User: Which surface of the target, nicotinic acid mononucleotide adenyltransferase from Flavicella, does this 90-residue minibinder cover?

Target: MKKLLMIVFVMTAFVLNAQDITANNKVNTPKYEKEGNLVKVTKFYSTGEVREQGFYDAEKKLTGKWIQFNKQGKKTTIAHYYKGAKVGKWFVWKGETLLEVDYEASRIASVNEWKGGASVIADN

Starting binder: GPPSPSKYERIIRENAPGENKKEEKEDEEEAAREILIILLLLAKGTLLLENGESIEEAIKLFEKAAKKAKNYPIMQQTIKEVLIVLKEAQ

Predicted starting complex, target first:
């Protein structure tokens, strides 16, 4: 009797405080690490695999190299940012297609598209 | 000529890390559905116990909730500890 009432109370508290339980029990919240003047972030899928990694600058803007992964651990995007703007060379993998993009002055300057190891679109 | 710039800008936008809200939202919705199912199993089992009904059915519901809570170790451990007490009282 007394043990059963305690069990009912504990379980009722779990159900009534779902928001607090979710916040305290979530295993896959983003991980933030200070690296000099940058903050490295690692974000995860709900199943625990790394989803993406990258950096924020001191003004909390996207900066540096960013990598996105699928659930099998393969890279799906390699990206570069500076002060929140897209810069440099970008790679996006979609199925058997690789999209290679170069940014200049915050705009797409050129695109190459590769399929099966060969270009299917001429250079800019 | 090359394909429209809007096609490539869309592809980049949909696949840009740090900015890809669609995949992040889908993952959050999946987690929310998992939590809802776990809470409904716990609520049903708790009601059975509160009403003095079948302890065996409550145990089955809590076992299912514990299995589904594998990504939430604090919640899972609490459910498992409750199960030990219920099985001893059976």
């Amino acid at each position: 009797m007394k043990k059963l009432l305690m069990i009912v109370f504990v379980m009722t508290a779990f159900v009534l405080n779902a928001q607090d339980i979710t916040a305290n029990n979530k295993v896959n919240t983003p991980k933030y690490e200070k690296e000099g003047n940058l903050v490295k972030v690692t974000k995860f899928y709900s199943t625990g695999e790394v989803r993406e990694q990258g950096f924020y600058d001191a003004e909390k803007k996207l900066t540096g190299k960013w990598i996105q992964f699928n659930k099998q651990g393969k890279k799906t995007t390699i990206a570069h940012y500076y002060k929140g703007a897209k810069v440099g060379k970008w790679f996006v993998w979609k199925g058997e297609t690789l999209l290679e993009v170069d940014y200049e002055a915050s705009r797409i300057a050129s695109v190459n598209e590769w399929k099966g190891g060969a270009s299917v679109i001429a250079d800019n | 000529g090359p394909p429209s710039p809007s096609k490539y800008e869309r592809i980049i936008r949909e696949n840009a890390p740090g900015e890809n809200k669609k995949e992040e939202k889908e993952d959050e919705e999946e987690a929310a559905r998992e939590i809802l199912i776990i809470l409904l199993l716990l609520a049903k089992g708790t009601l059975l116990l509160e009403n003095g009904e079948s302890i065996e059915e409550a145990i089955k519901l809590f076992e299912k909730a514990a299995k589904k809570a594998k990504n939430y170790p604090i919640m899972q451990q609490t459910i498992k500890e409750v199960l030990i007490v219920l099985k001893e009282a059976q």

Expert: It covers a largely hydrophobic helical stretch, from target Lys3 to Ile21, and a region of strands and loops including target Arg51, Trp90 and Leu99. All structures and effects described here come from computational prediction, not measurement. Each variant is made from, and compared with, the best binder so far, called the parent sequence.

User: What would you expect glutamate in place of Tyr8 and lysine in place of Leu39 to do to binding?

Expert: Probably weaken it. In the parent sequence, Tyr8 rests on target Leu99 and Val111, and Leu39 on target Ala18. The variant cannot be placed reliably. Charges may suit these nonpolar spots poorly, though neither change is tested alone.

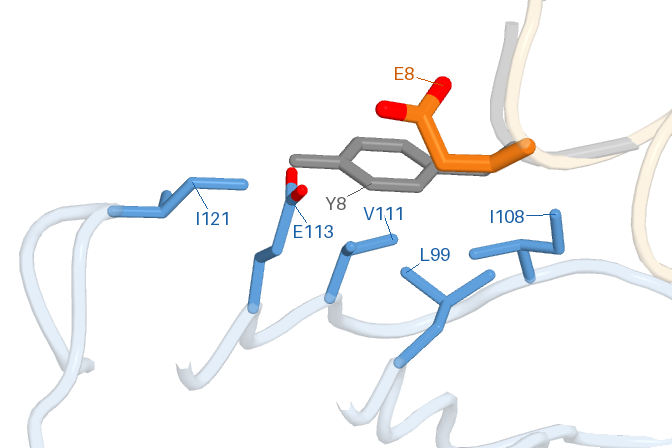
Glutamate in place of Tyr8 near target Leu99 and Val111, with the old side chain gray, the new orange and target residues blue. Each close-up shows one of several predicted models, with close polar atoms joined by dashes; some don't hold up in repeat predictions, and the text doesn't count them.

User: Predict how methionine in place of Asn71 and phenylalanine in place of Tyr72 affect engagement.

Expert: Probably no change. Both loop residues originally graze target Asn25. The binder shifts, bringing Met71 against target Thr47 and Phe72 against target Asp20, but its Glu24 loses a salt bridge to target Lys43. Gains and losses may cancel.

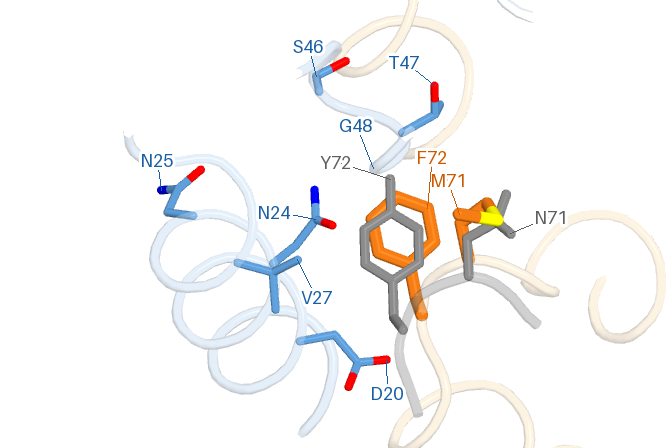
Methionine and phenylalanine in place of Asn71 and Tyr72, near target Asp20, Asn25 and Thr47.

User: Characterise asparagine in place of Glu28, lysine in place of Leu36 and tyrosine in place of Met75.

Expert: Favourable: predicted binding improves, and this becomes the parent sequence. In the fourth helix, Tyr75 meets target Phe14 and Ala18, whereas methionine lies against target Ile21. Asn28 only brushes the target, and Lys36 makes no steady contact. Aromatic packing plausibly helps, but the credit belongs to the three together.

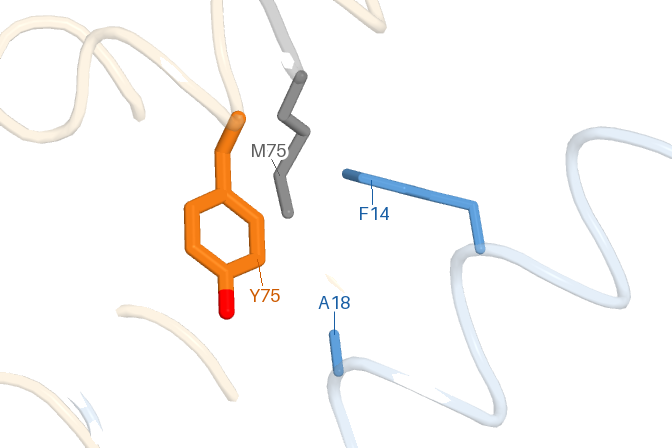
Tyrosine in place of Met75 near target Phe14 and Ala18, with the old binder laid onto the new pose.

User: What does valine in place of Leu42 do to the strength of the complex?

Expert: Nothing notable is predicted. Either side chain reaches from the second helix to target Met11, Phe14 and Val15, so a smaller hydrophobic residue seems sufficient.

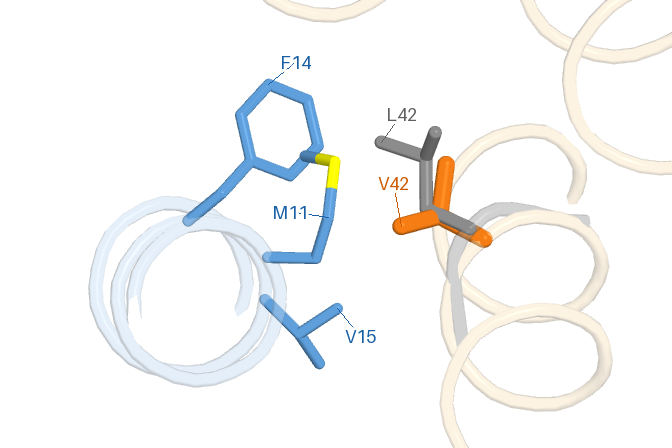
Valine in place of Leu42, beside target Met11, Phe14 and Val15.

User: Should leucine in place of Asp27 with tyrosine in place of Thr46 be considered a gain-of-binding variant?

Expert: No, it is predicted to lose binding. Asp27 hydrogen-bonds to target Ser46 and forms a salt bridge with target Arg51, while Thr46 sits against target Val8 and Met11. No dependable pose emerges for the variant. Leucine cannot make those polar bonds, and tyrosine may crowd the target helix.

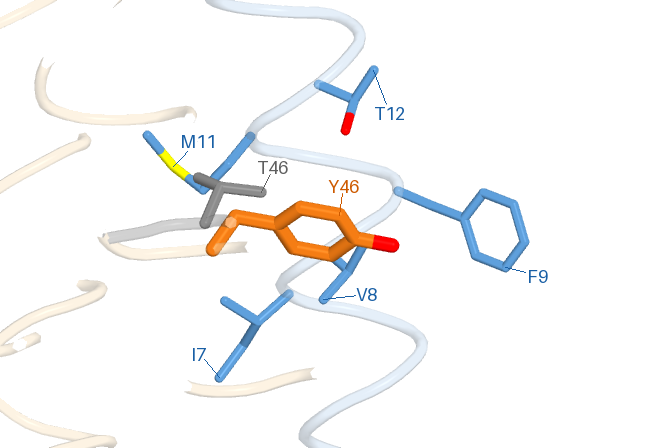
Tyrosine in place of Thr46, laid onto the parent's pose near target Val8 and Met11.

User: What would you expect from tyrosine in place of Ser6?

Expert: Probably no effect on binding. Neither residue makes lasting contact with the target from this loop position.

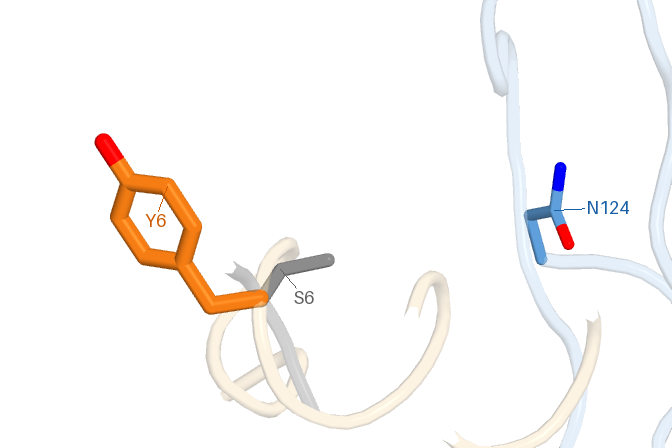
Tyrosine in place of Ser6, near target Asn124.

User: Predict the consequence of serine in place of Asn71.

Expert: Probably unchanged engagement. Asparagine leans on target Thr47 and serine only skims it, suggesting that this contact contributes little.

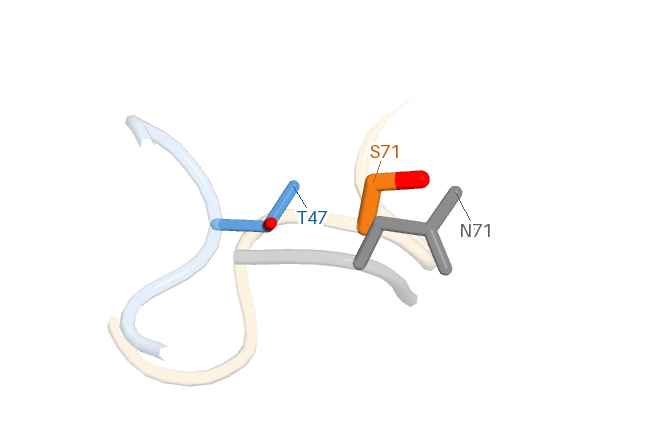
Serine in place of Asn71, near target Thr47.

User: Characterise arginine in place of Glu19, valine in place of Ile35 and arginine in place of Leu49.

Expert: Very unfavourable: predicted binding suffers greatly. In the parent sequence, Glu19 forms a salt bridge with target Lys86 and a hydrogen bond with target Tyr81. Ile35 touches target Thr22, and Leu49 grazes target Leu4, Ile7 and Val8. The variant has no trustworthy pose. Repulsion between Arg19 and target Lys86 is a plausible cause, though the other changes may contribute.

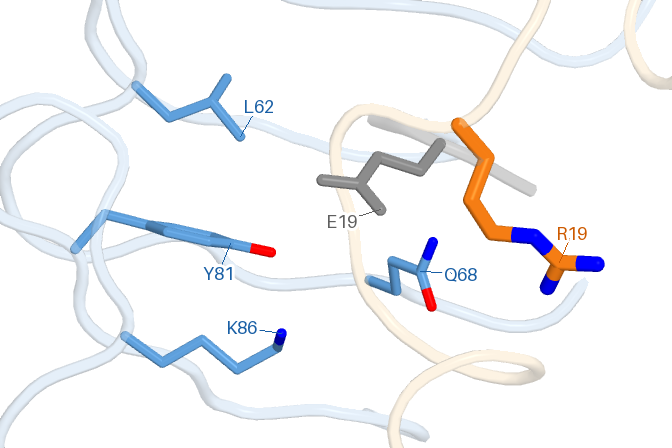
Arginine in place of Glu19, near target Tyr81 and Lys86.

User: What does alanine in place of Asp27 do to the complex?

Expert: It weakens it in the prediction, leaving no reliable placement. Alanine lacks the carboxylate that bonds to target Ser46 and Arg51. Because this change comes alone, it supports the view that Asp27 anchors the second helix to the target.

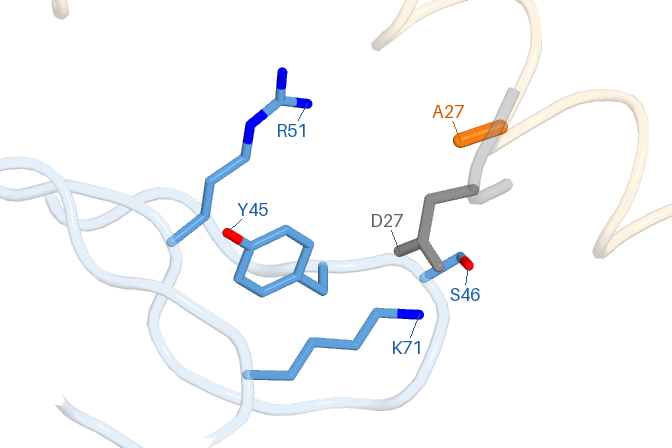
Alanine in place of Asp27, near target Ser46 and Arg51.

User: Does proline in place of Glu50 count as a gain of binding?

Expert: No, the predicted effect is neutral. Both residues touch target Val8. Proline often disrupts helices, but seems tolerated this late in the second one.

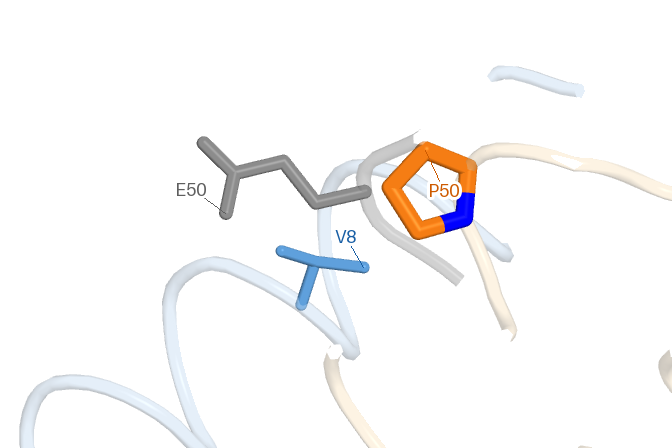
Proline in place of Glu50, beside target Val8.

User: What would you expect from valine in place of Gly18 and methionine in place of Ile55?

Expert: Probably weaker binding. Val18 keeps the backbone hydrogen bond to target Glu52 and adds contacts with target Leu62 and Trp66, but binder Pro17 loses its backbone bond to target Tyr81. Met55 also has less contact with target Leu4 than isoleucine does. Valine may distort the loop, though either change could be responsible.

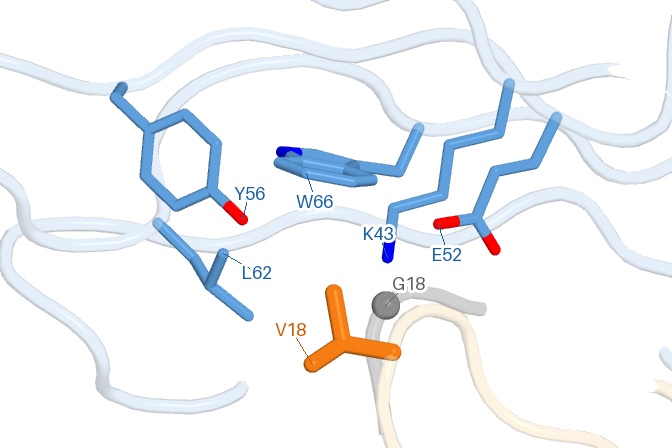
Valine in place of Gly18, near target Glu52, Leu62 and Trp66.

User: Predict the consequence of alanine in place of Leu39 and serine in place of Leu40.

Expert: Probably stronger engagement, and both changes enter the parent sequence. Leu39 presses on target Val15, Ala18 and Gln19, whereas alanine only brushes the first two. Position 40 has no steady contact either way. Binder Lys36 now reaches target Thr22, so less bulk may let the second helix settle differently, but the contacts do not clearly explain the gain.

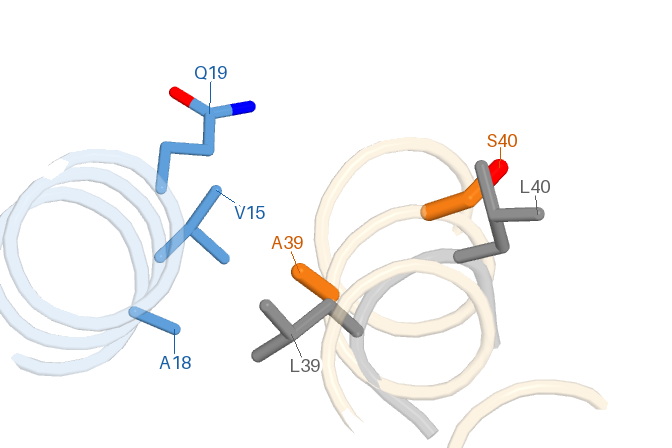
Alanine and serine in place of Leu39 and Leu40, near target Val15, Ala18 and Gln19.

User: Characterise the effect of methionine in place of Ile38.

Expert: Favourable: modelled binding improves, and this becomes the parent sequence. Isoleucine makes no steady contact, while methionine just reaches target Ala18. Binder Asn28 also gains a hydrogen bond to the target's own Asn28, and binder Leu42 regains target Val15. The benefit of this flexible, unbranched side chain may therefore be indirect.

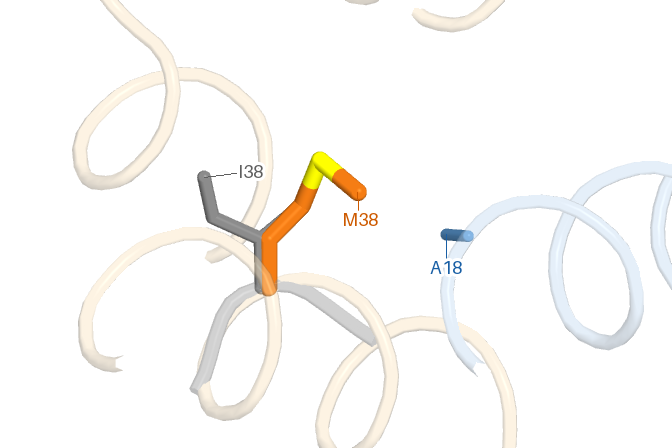
Methionine in place of Ile38, near target Ala18.

User: What do arginine in place of Tyr8 and leucine in place of Ile12 do to the strength of the complex?

Expert: Nothing notable is expected. In the first helix, Arg8 loses tyrosine's hydrogen bond to target Glu113 but still lies on target Leu99 and Val111, perhaps through its long aliphatic stem. Leu12 keeps target Val101 and trades target Lys86 and Trp90 for Val92 and Leu99.

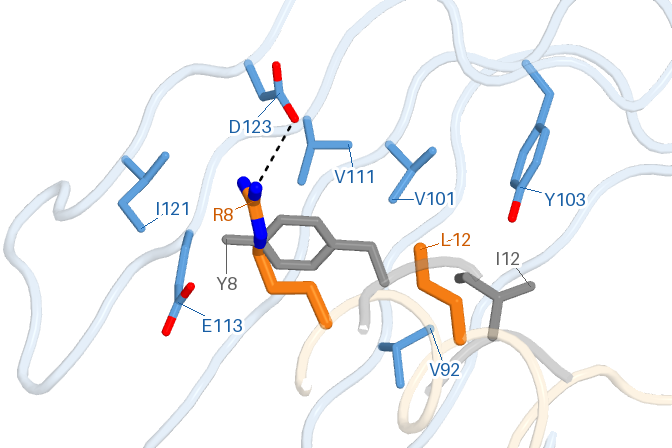
Arginine and leucine in place of Tyr8 and Ile12, near target Val92, Val101, Val111 and Glu113.

User: Is phenylalanine in place of Met38 with alanine in place of Glu50 a gain-of-binding variant?

Expert: No, it probably loses binding. Phe38 gives up methionine's light touch on target Ala18, while Ala50 still meets target Val8. The earlier tolerance of proline at position 50 points toward the phenylalanine, without proving it responsible.

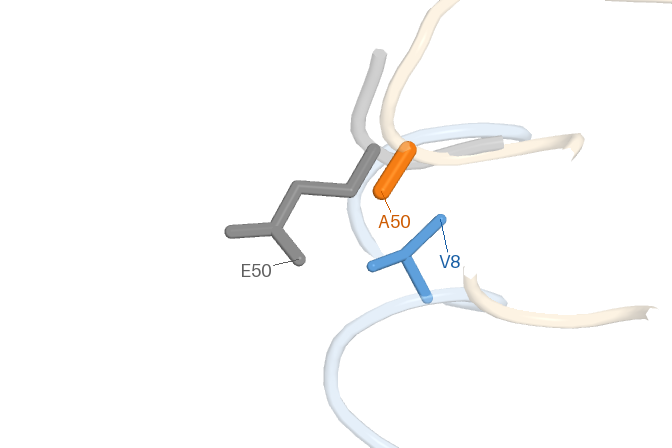
Alanine in place of Glu50, beside target Val8.

User: What would you expect serine in place of Ala16 to do to binding?

Expert: Probably nothing. Both small residues rest against target Trp90, and the added hydroxyl seems to bring no advantage in this loop.

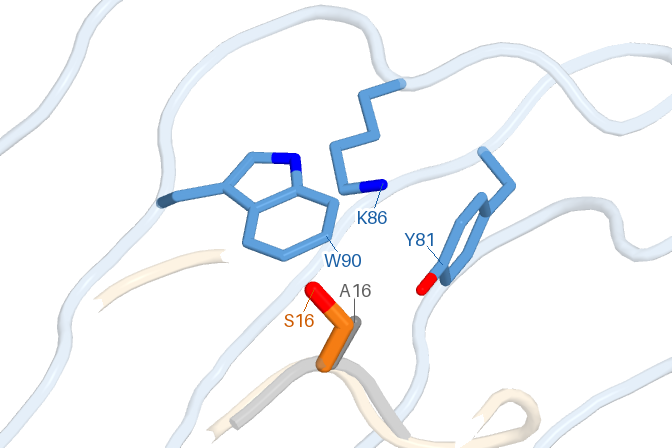
Serine in place of Ala16, near target Tyr81, Lys86 and Trp90.

User: Predict the consequence of glutamate in place of Lys21 and leucine in place of Phe62.

Expert: Probably weaker engagement. Glu21 loses lysine's faint contacts with target Glu52 and Gln68, and Leu62, in the third helix, falls short of target Met11, which phenylalanine reaches. Binder Asp27 also loses its salt bridge to target Arg51. Charge repulsion, lost packing or both could account for it.

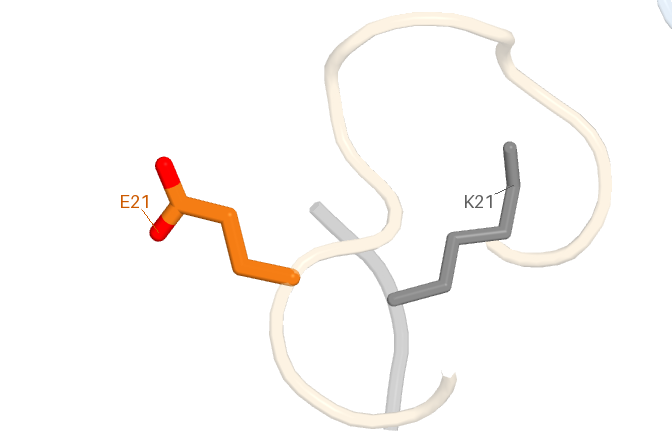
Glutamate in place of Lys21, with the old binder laid onto the new pose and no target residue close enough to draw.

User: Which design is best overall?

Expert: The one carrying Asn28, Lys36, Met38, Ala39, Ser40 and Tyr75. Its interface is confidently modelled, and it is predicted to bind far better than the starting binder.

Its sequence: GPPSPSKYERIIRENAPGENKKEEKEDNEEAAREIKIMASLLAKGTLLLENGESIEEAIKLFEKAAKKAKNYPIYQQTIKEVLIVLKEAQ

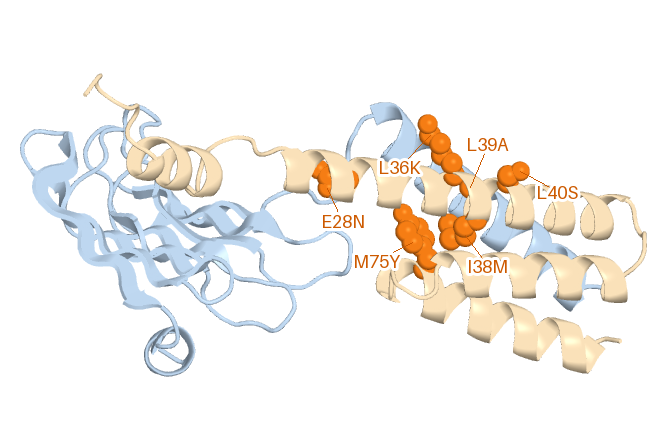
The final complex, with the target pale blue, the binder pale orange and side chains that differ from the start as orange spheres.

User: What does this target want from a binder?

Expert: Along the target helix, the predictions favour a mostly hydrophobic face: binder Leu42, Thr46, Phe62 and Val82 around target Met11, and binder Tyr75, Thr78 and Ile79 around target Phe14. Near target Ala18, they favour methionine at 38 and a small residue at 39, the latter tested only alongside Ser40.

On the target's strands and loops, they favour side chains with nonpolar reach at binder positions 8 and 12, a small residue at 16, and retaining Pro17 and Gly18. Acidic residues should face the target's basic ones, most clearly binder Asp27 at target Arg51, and probably binder Glu19 at target Lys86.

The predictions argue most directly against removing Asp27. From combined changes, and so less certainly, they also discourage binder Glu8, Val18, Arg19, Glu21, Phe38, Lys39, Tyr46 and Leu62.